Mutations in a minibinder directed at a glutaredoxin-dependent peroxiredoxin

The binder covers a surface of a plant (Pentapetalae) glutaredoxin-dependent peroxiredoxin formed by a cysteine-bearing helix, the loop leading into it and neighbouring segments. Exposed nonpolar side chains lie there among threonines, lysines and glutamates. All structures and effects on binding described here are computed, not measured.

Target sequence: MAPIAVGDVLPDGTLSYFDADDKLQQVSVHSLAAGKKVIIFGVPGAFTPTCSLKHVPGFIEKAGELKSKGVDEIICISVNDPFVMKAWTKTYPENKDVKFLADGSATYTHALGLELNLGDKGLGTRSRRFALLVDDLKVKAANVESGGEFTVSSADDILKAL

Starting binder, 79 residues: GLRRYRRLARALERAVDEGDFELAAVLFKQVVEAYMEAVANGDLKGYVDDRYISDETYERVKRFMRENYGEDEVEAYFL

Computed backbone of the complex, before any changes:
Amino acid sequence: MAPIAVGDVLPDGTLSYFDADDKLQQVSVHSLAAGKKVIIFGVPGAFTPTCSLKHVPGFIEKAGELKSKGVDEIICISVNDPFVMKAWTKTYPENKDVKFLADGSATYTHALGLELNLGDKGLGTRSRRFALLVDDLKVKAANVESGGEFTVSSADDILKAL
Amino acid sequence: GLRRYRRLARALERAVDEGDFELAAVLFKQVVEAYMEAVANGDLKGYVDDRYISDETYERVKRFMRENYGEDEVEAYFL
Repeated sequence: MAPIAVGDVLPDGTLSYFDADDKLQQVSVHSLAAGKKVIIFGVPGAFTPTCSLKHVPGFIEKAGELKSKGVDEIICISVNDPFVMKAWTKTYPENKDVKFLADGSATYTHALGLELNLGDKGLGTRSRRFALLVDDLKVKAANVESGGEFTVSSADDILKAL
Repeated sequence: GLRRYRRLARALERAVDEGDFELAAVLFKQVVEAYMEAVANGDLKGYVDDRYISDETYERVKRFMRENYGEDEVEAYFL
């Protein structure tokens, strides 16, 4: 798959999470994003150091500023099952603005064209690091890393596109 | 836990400011370990506010480790 790019229509797909009642839910990406301005950012894996110490904290810290500029939703996805994502989400107890969604089979990451093969590192198929700004399903910014680098995909980088 | 993380993060910032990158690399690994211990112990209340290592420190340690450590070890610490 060619990587998602500015001007593309955001593909639909199904992601999963545990809700407040601890029930496993599935949600369509189009249902989250249609008619809205959303940020979707992706990480190589829950609990990995850059994801946990830099990428996610940056979006949590900047969420108020992002929402003041019209962002309706801020979504983090990772190729991890919803049990792992649930445990990882608990490491941010002060978070109220970032939604964590699981792409456990990597099917949505594949549809975005952002798969990263980390099989030789014992991590399997994962996601390249990225941040998308999407307005009513149209991709307005596509800040995609070549792998797990953290050079273009921060919350501050998305702010430049707002 | 969180107290150990805070102490290590401050030591890391100082080591980078002083140009002691061999010490900084050791401390960065310990920062990652302290994070994992905090997760394991459920000791993360308020962690987001204090865990954020400055971008400058992060990039300078990453550059040193990339130049001086094996590819697999560096990738593990910077994913």

In the starting model, the binder's second helix lies against target Phe47, Pro49 and Leu53, and the following loop runs along the target helix. The third and fourth helices form salt bridges with target Lys54 and Lys121, and the C-terminus sits beside target Cys51. Each candidate is made from the running best, initially this design.

1. Binder Tyr58 to Ile and Leu79 to Arg are combined. Tyr58 hydrogen-bonds to target Thr50 and lies against Lys54; Leu79 touches target Pro44, Thr48 and Leu118 while its backbone bonds to Thr48, Thr50, Cys51 and Arg129. Predicted binding versus the running best: far weaker. No reliable pose emerges. Losing a ring and placing a charge in a nonpolar site may both contribute, but the effects cannot be separated.

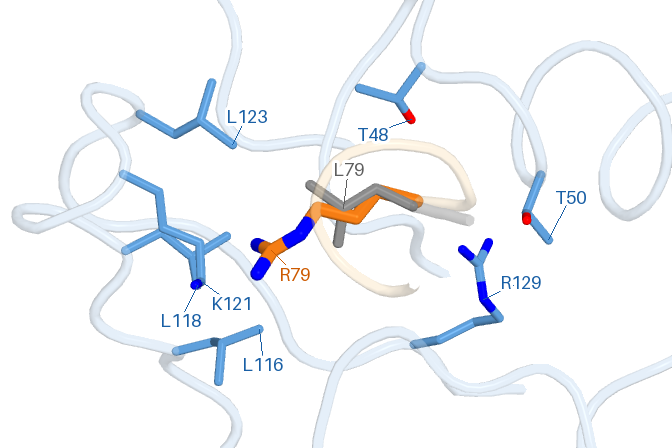
Binder Leu79 to Arg, with the old side chain gray, the new one orange and target residues, including Thr48, Leu118 and Arg129, blue. Each close-up shows one of several predicted models, with close polar atoms joined by dashes; the text follows the consensus of the predictions, so the two can differ.

2. Binder Val39 to Tyr enlarges a second-helix residue that touches target Phe47 and Thr91. The mutation counts as a predicted loss for binding. The binder cannot be placed with confidence, perhaps because the ring is too large for the space valine occupies.

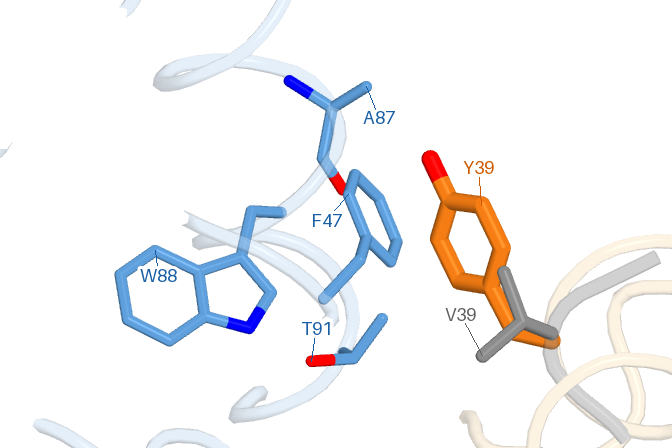
Binder Val39 to Tyr, with target Phe47, Ala87, Trp88 and Thr91.

3. Binder Leu79 to Met changes the terminal side chain lodged against target Pro44, Thr48 and Leu118. Predicted binding resembles that of the running best, which is retained. Methionine touches target Pro44, Leu118 and Leu123 and keeps the backbone hydrogen bonds except that to Arg129. A flexible nonpolar chain appears to be an adequate substitute for leucine.

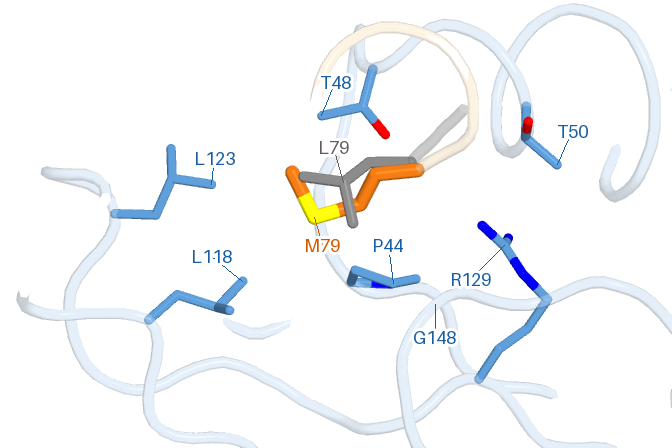
Binder Leu79 to Met, with target Pro44, Thr48, Leu118 and Leu123.

4. Binder Tyr52 to Thr alters a loop residue with no persistent target contact. Predicted binding versus the running best: equivalent, and the mutation is not kept. Threonine also makes no steady contact, which probably explains the tolerance. Binder Asp49 merely exchanges one like-charged neighbour, target Glu94, for another, Glu61.

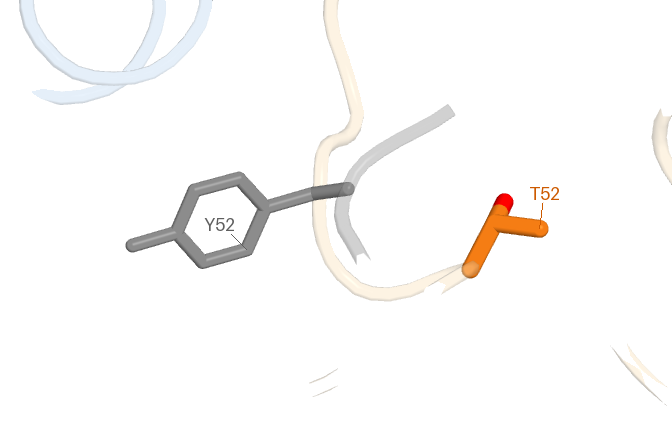
Binder Tyr52 to Thr, with the old binder laid onto the new pose and no target residue near enough to draw.

5. Binder Ile53 to Gln replaces a loop residue whose backbone hydrogen-bonds to target Lys54. The prediction marks this as a setback for binding. The resulting pose is uncertain. A backbone bond does not explain a side-chain preference, although isoleucine may help hold the loop in shape.

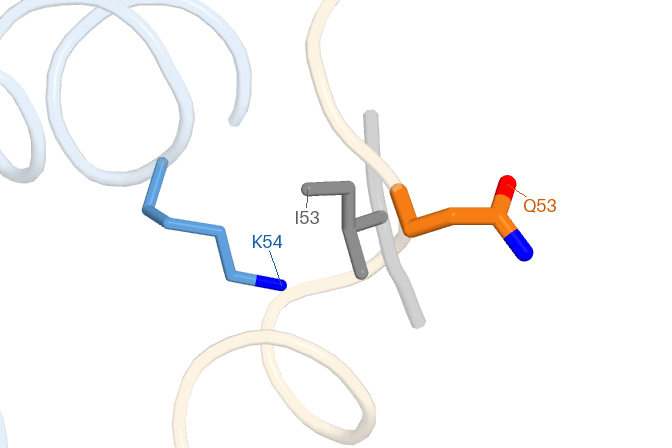
Binder Ile53 to Gln, laid onto the earlier design's pose, with target Lys54.

6. Binder Leu44 to Ile accompanies Leu79 to His. Leu44 rests on target Thr91 from the loop, and Leu79 on target Pro44, Thr48 and Leu118. Computed binding trails that of the running best. No dependable complex is obtained. The polar histidine ring may suit the terminal site poorly, but a cost from isoleucine's different branching cannot be excluded.

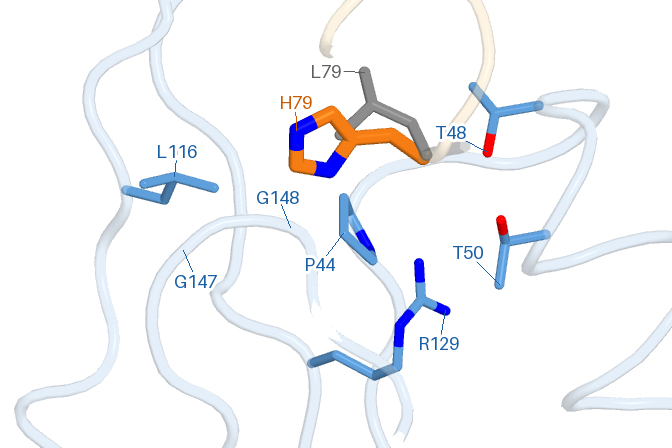
Binder Leu79 to His, with target Pro44, Thr48, Thr50 and Arg129.

7. Binder Met36 to Tyr changes a second-helix residue that only grazes target Phe47. Predicted binding versus the running best: stronger, and this candidate takes its place. Tyrosine lies against target Phe47 and hydrogen-bonds to its backbone. Ring and hydroxyl together seem to outweigh the loss of binder Val39's contact with that residue and binder Leu79's bond to target Arg129.

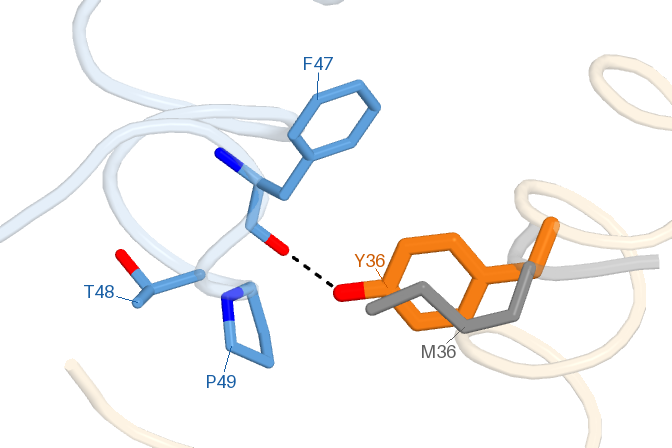
Binder Met36 to Tyr, with target Phe47, Thr48 and Pro49.

8. Binder Tyr58 to Arg removes the third-helix ring that hydrogen-bonds to target Thr50 and rests on Thr50 and Lys54. The mutation is a predicted liability for binding. The model settles on no clear pose. Arginine probably cannot reproduce the ring's fit, and it would bring positive charge near target Lys54.

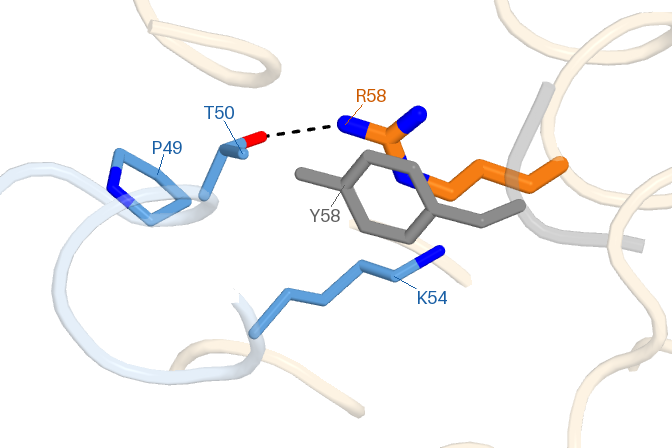
Binder Tyr58 to Arg, with target Pro49, Thr50 and Lys54.

9. Binder Arg51 to Asn shortens a loop residue that, in the running best, forms a salt bridge with target Glu61. Predicted binding surpasses that of the running best, and the mutation is carried forward. Asparagine only brushes target Leu53 and Lys54. However, binder Tyr47 now reaches target Tyr92, binder Val48 reaches target Glu61, and binder Tyr58 bonds to the backbone of target Thr50. The smaller residue may let its neighbours seat more closely.

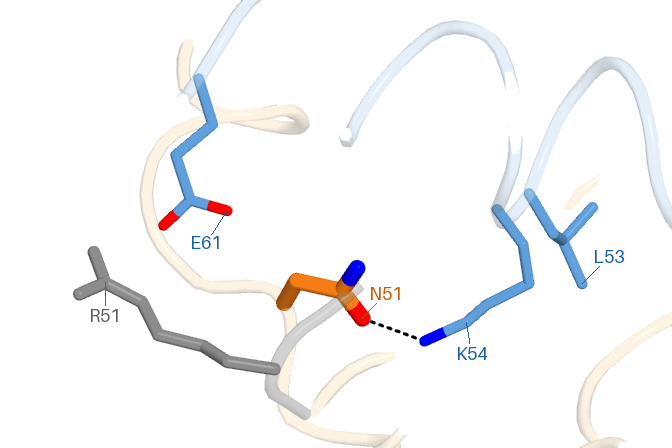
Binder Arg51 to Asn, with target Leu53, Lys54 and Glu61.

10. Binder Val48 to Ser is paired with Glu59 to Asp. Val48, in the loop, touches target Pro57, Ile60 and Glu61; Glu59, in the third helix, touches target Phe150 and bonds to its backbone. Predicted binding versus the running best: weaker. Serine scarcely reaches target Glu61, aspartate scarcely reaches Phe150, and binder Tyr58 and Leu79 lose some hydrogen bonding. Reduced nonpolar surface, shorter reach or both may be responsible.

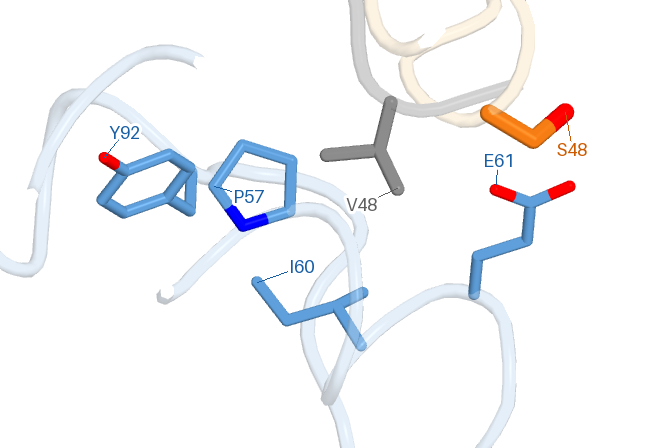
Binder Val48 to Ser, with target Pro57, Ile60, Glu61 and Tyr92.

11. Binder Leu44 to Ser replaces the loop side chain resting on target Thr91. This rates as a loss in modelled binding. Serine hydrogen-bonds to the backbone of Thr91, but binder Tyr35 parts from target Ser52 and binder Glu59 from target Phe150. The new bond, which must compete with water, apparently does not repay the lost packing.

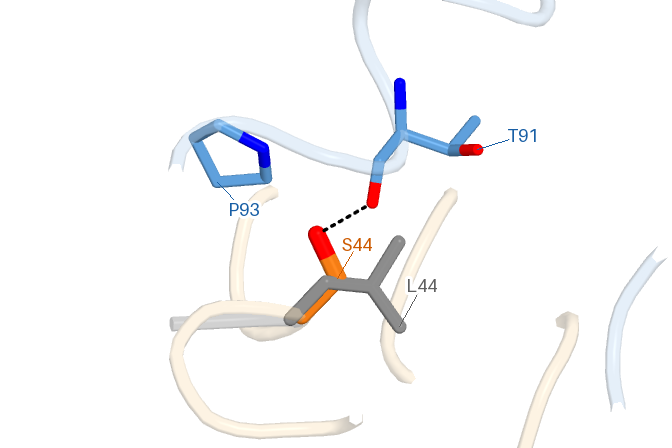
Binder Leu44 to Ser, with target Thr91 and Pro93.

12. Binder Val32 to Leu and Tyr47 to Phe are combined. Val32, in the second helix, touches target Pro49; Tyr47, in the loop, touches target Pro57 and Tyr92. Computed binding exceeds that of the running best, and both mutations are kept. Each new residue retains those contacts and adds target Leu53. Binder Lys62 gains a salt bridge with target Glu149, while binder Glu59 leaves target Phe150. Fuller burial of Leu53 is a plausible cause, though neither mutation can be credited alone.

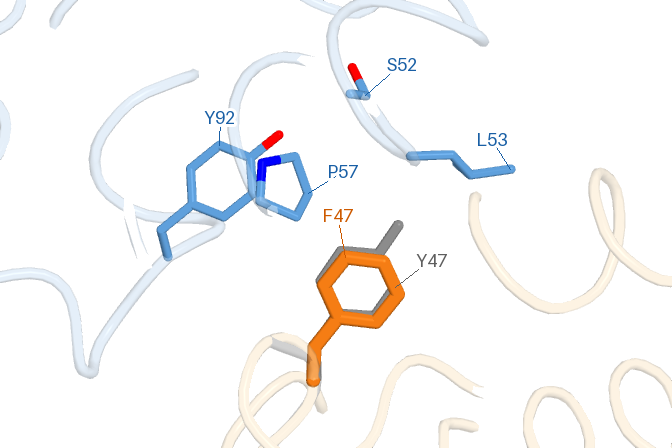
Binder Tyr47 to Phe, with target Ser52, Leu53, Pro57 and Tyr92.

13. Binder Phe47 to Val removes the ring lying against target Leu53, Pro57 and Tyr92. Predicted binding versus the running best: weaker. Valine makes only a backbone hydrogen bond to target Glu94, whose negative charge now lies near binder Asp49. Binder Leu32 and Asn51 both lose their hold on target Leu53. Valine is probably too small to fill this nonpolar patch.

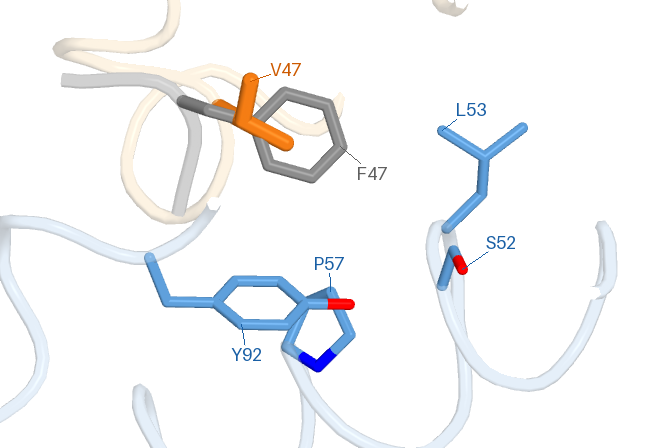
Binder Phe47 to Val, with target Ser52, Leu53, Pro57 and Tyr92.

14. Binder Phe47 to Val is paired with Ala76 to Leu. Phe47 contacts target Leu53, Pro57 and Tyr92, while Ala76, in the fourth helix, lightly touches target Pro49. The pair is predicted to be detrimental to binding. Leucine reaches target Lys121, but valine again offers only a backbone bond to target Glu94. The added contact seems insufficient to replace the ring.

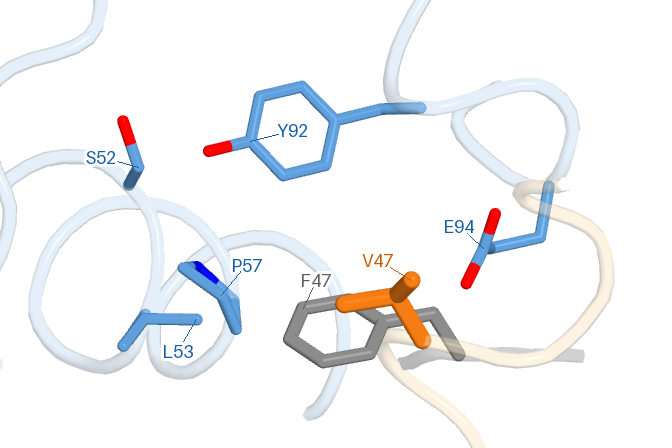
Binder Phe47 to Val, with target Leu53, Pro57, Tyr92 and Glu94.

15. Binder Gly46 to Asn adds a side chain where the loop backbone hydrogen-bonds to target Glu94. Expected binding is similar to that of the running best, which stays unchanged. The bond persists, presumably because it needs no particular side chain. Elsewhere, binder Glu59 moves clear of like-charged target Glu149, and binder Leu79 loses its backbone bond to target Cys51.

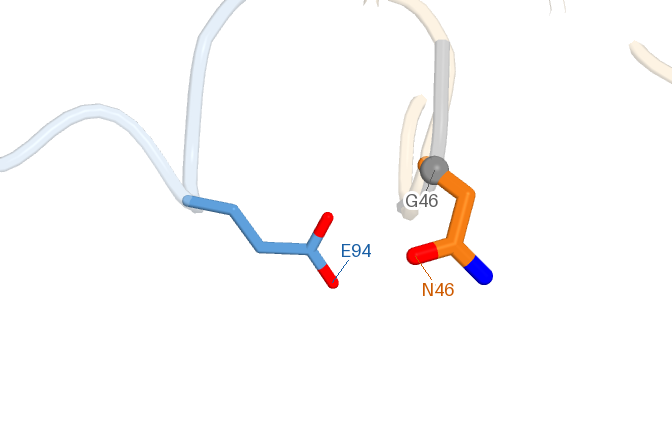
Binder Gly46 to Asn, with target Glu94.

The overall best is candidate 12, which carries Val32 to Leu, Met36 to Tyr, Tyr47 to Phe and Arg51 to Asn. Its predicted binding is far better than that of the starting design, and its interface is modelled with confidence.

Final binder: GLRRYRRLARALERAVDEGDFELAAVLFKQVLEAYYEAVANGDLKGFVDDNYISDETYERVKRFMRENYGEDEVEAYFL

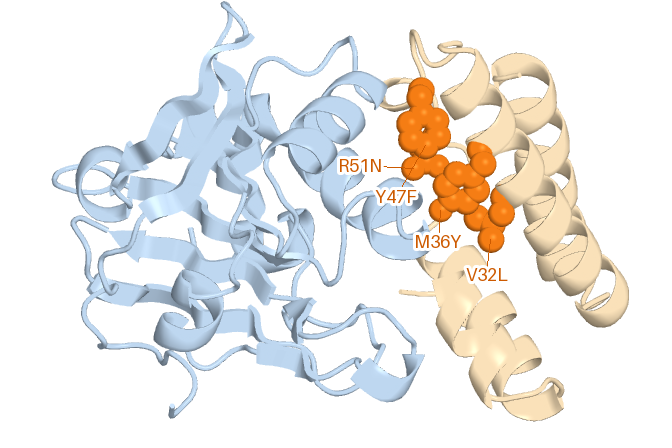
The final complex, with the target pale blue, the binder pale orange and the side chains that differ from the start as orange spheres.

The predictions favor nonpolar coverage of the target helix and its surroundings. In the best design, binder Leu32, Tyr35 and Phe47 gather around target Leu53, and an aromatic ring at binder position 47 extends to target Pro57 and Tyr92. Binder Val48 covers target Pro57 and Ile60, while binder Val39 and Leu44 cover target Thr91. Tyrosine suits binder positions 36 and 58, where it both packs and hydrogen-bonds, to target Phe47 and Thr50 respectively. At binder position 51, small, neutral asparagine is preferred to arginine, even at the cost of a salt bridge.

At the binder's C-terminus, the models favor leucine or methionine against target Pro44 and Leu118, with the backbone bonded to target Thr48, Thr50 and Cys51. Salt bridges flank these contacts, although none is tested directly: binder Asp55 with target Lys54, binder Lys62 and Arg66 with target Glu149, and binder Asp72 and Glu75 with target Lys121. Binder positions 46 and 52 tolerate the substitutions tried.

The predictions disfavor a bulky ring at binder position 39, serine at 44, valine at 47, glutamine at 53 and arginine at 58. Arginine or histidine at 79, serine at 48 and aspartate at 59 are also suspect, but are seen only alongside other mutations. Overall, a new hydrogen bond appears to help on this surface when it accompanies packing, and not when it replaces it.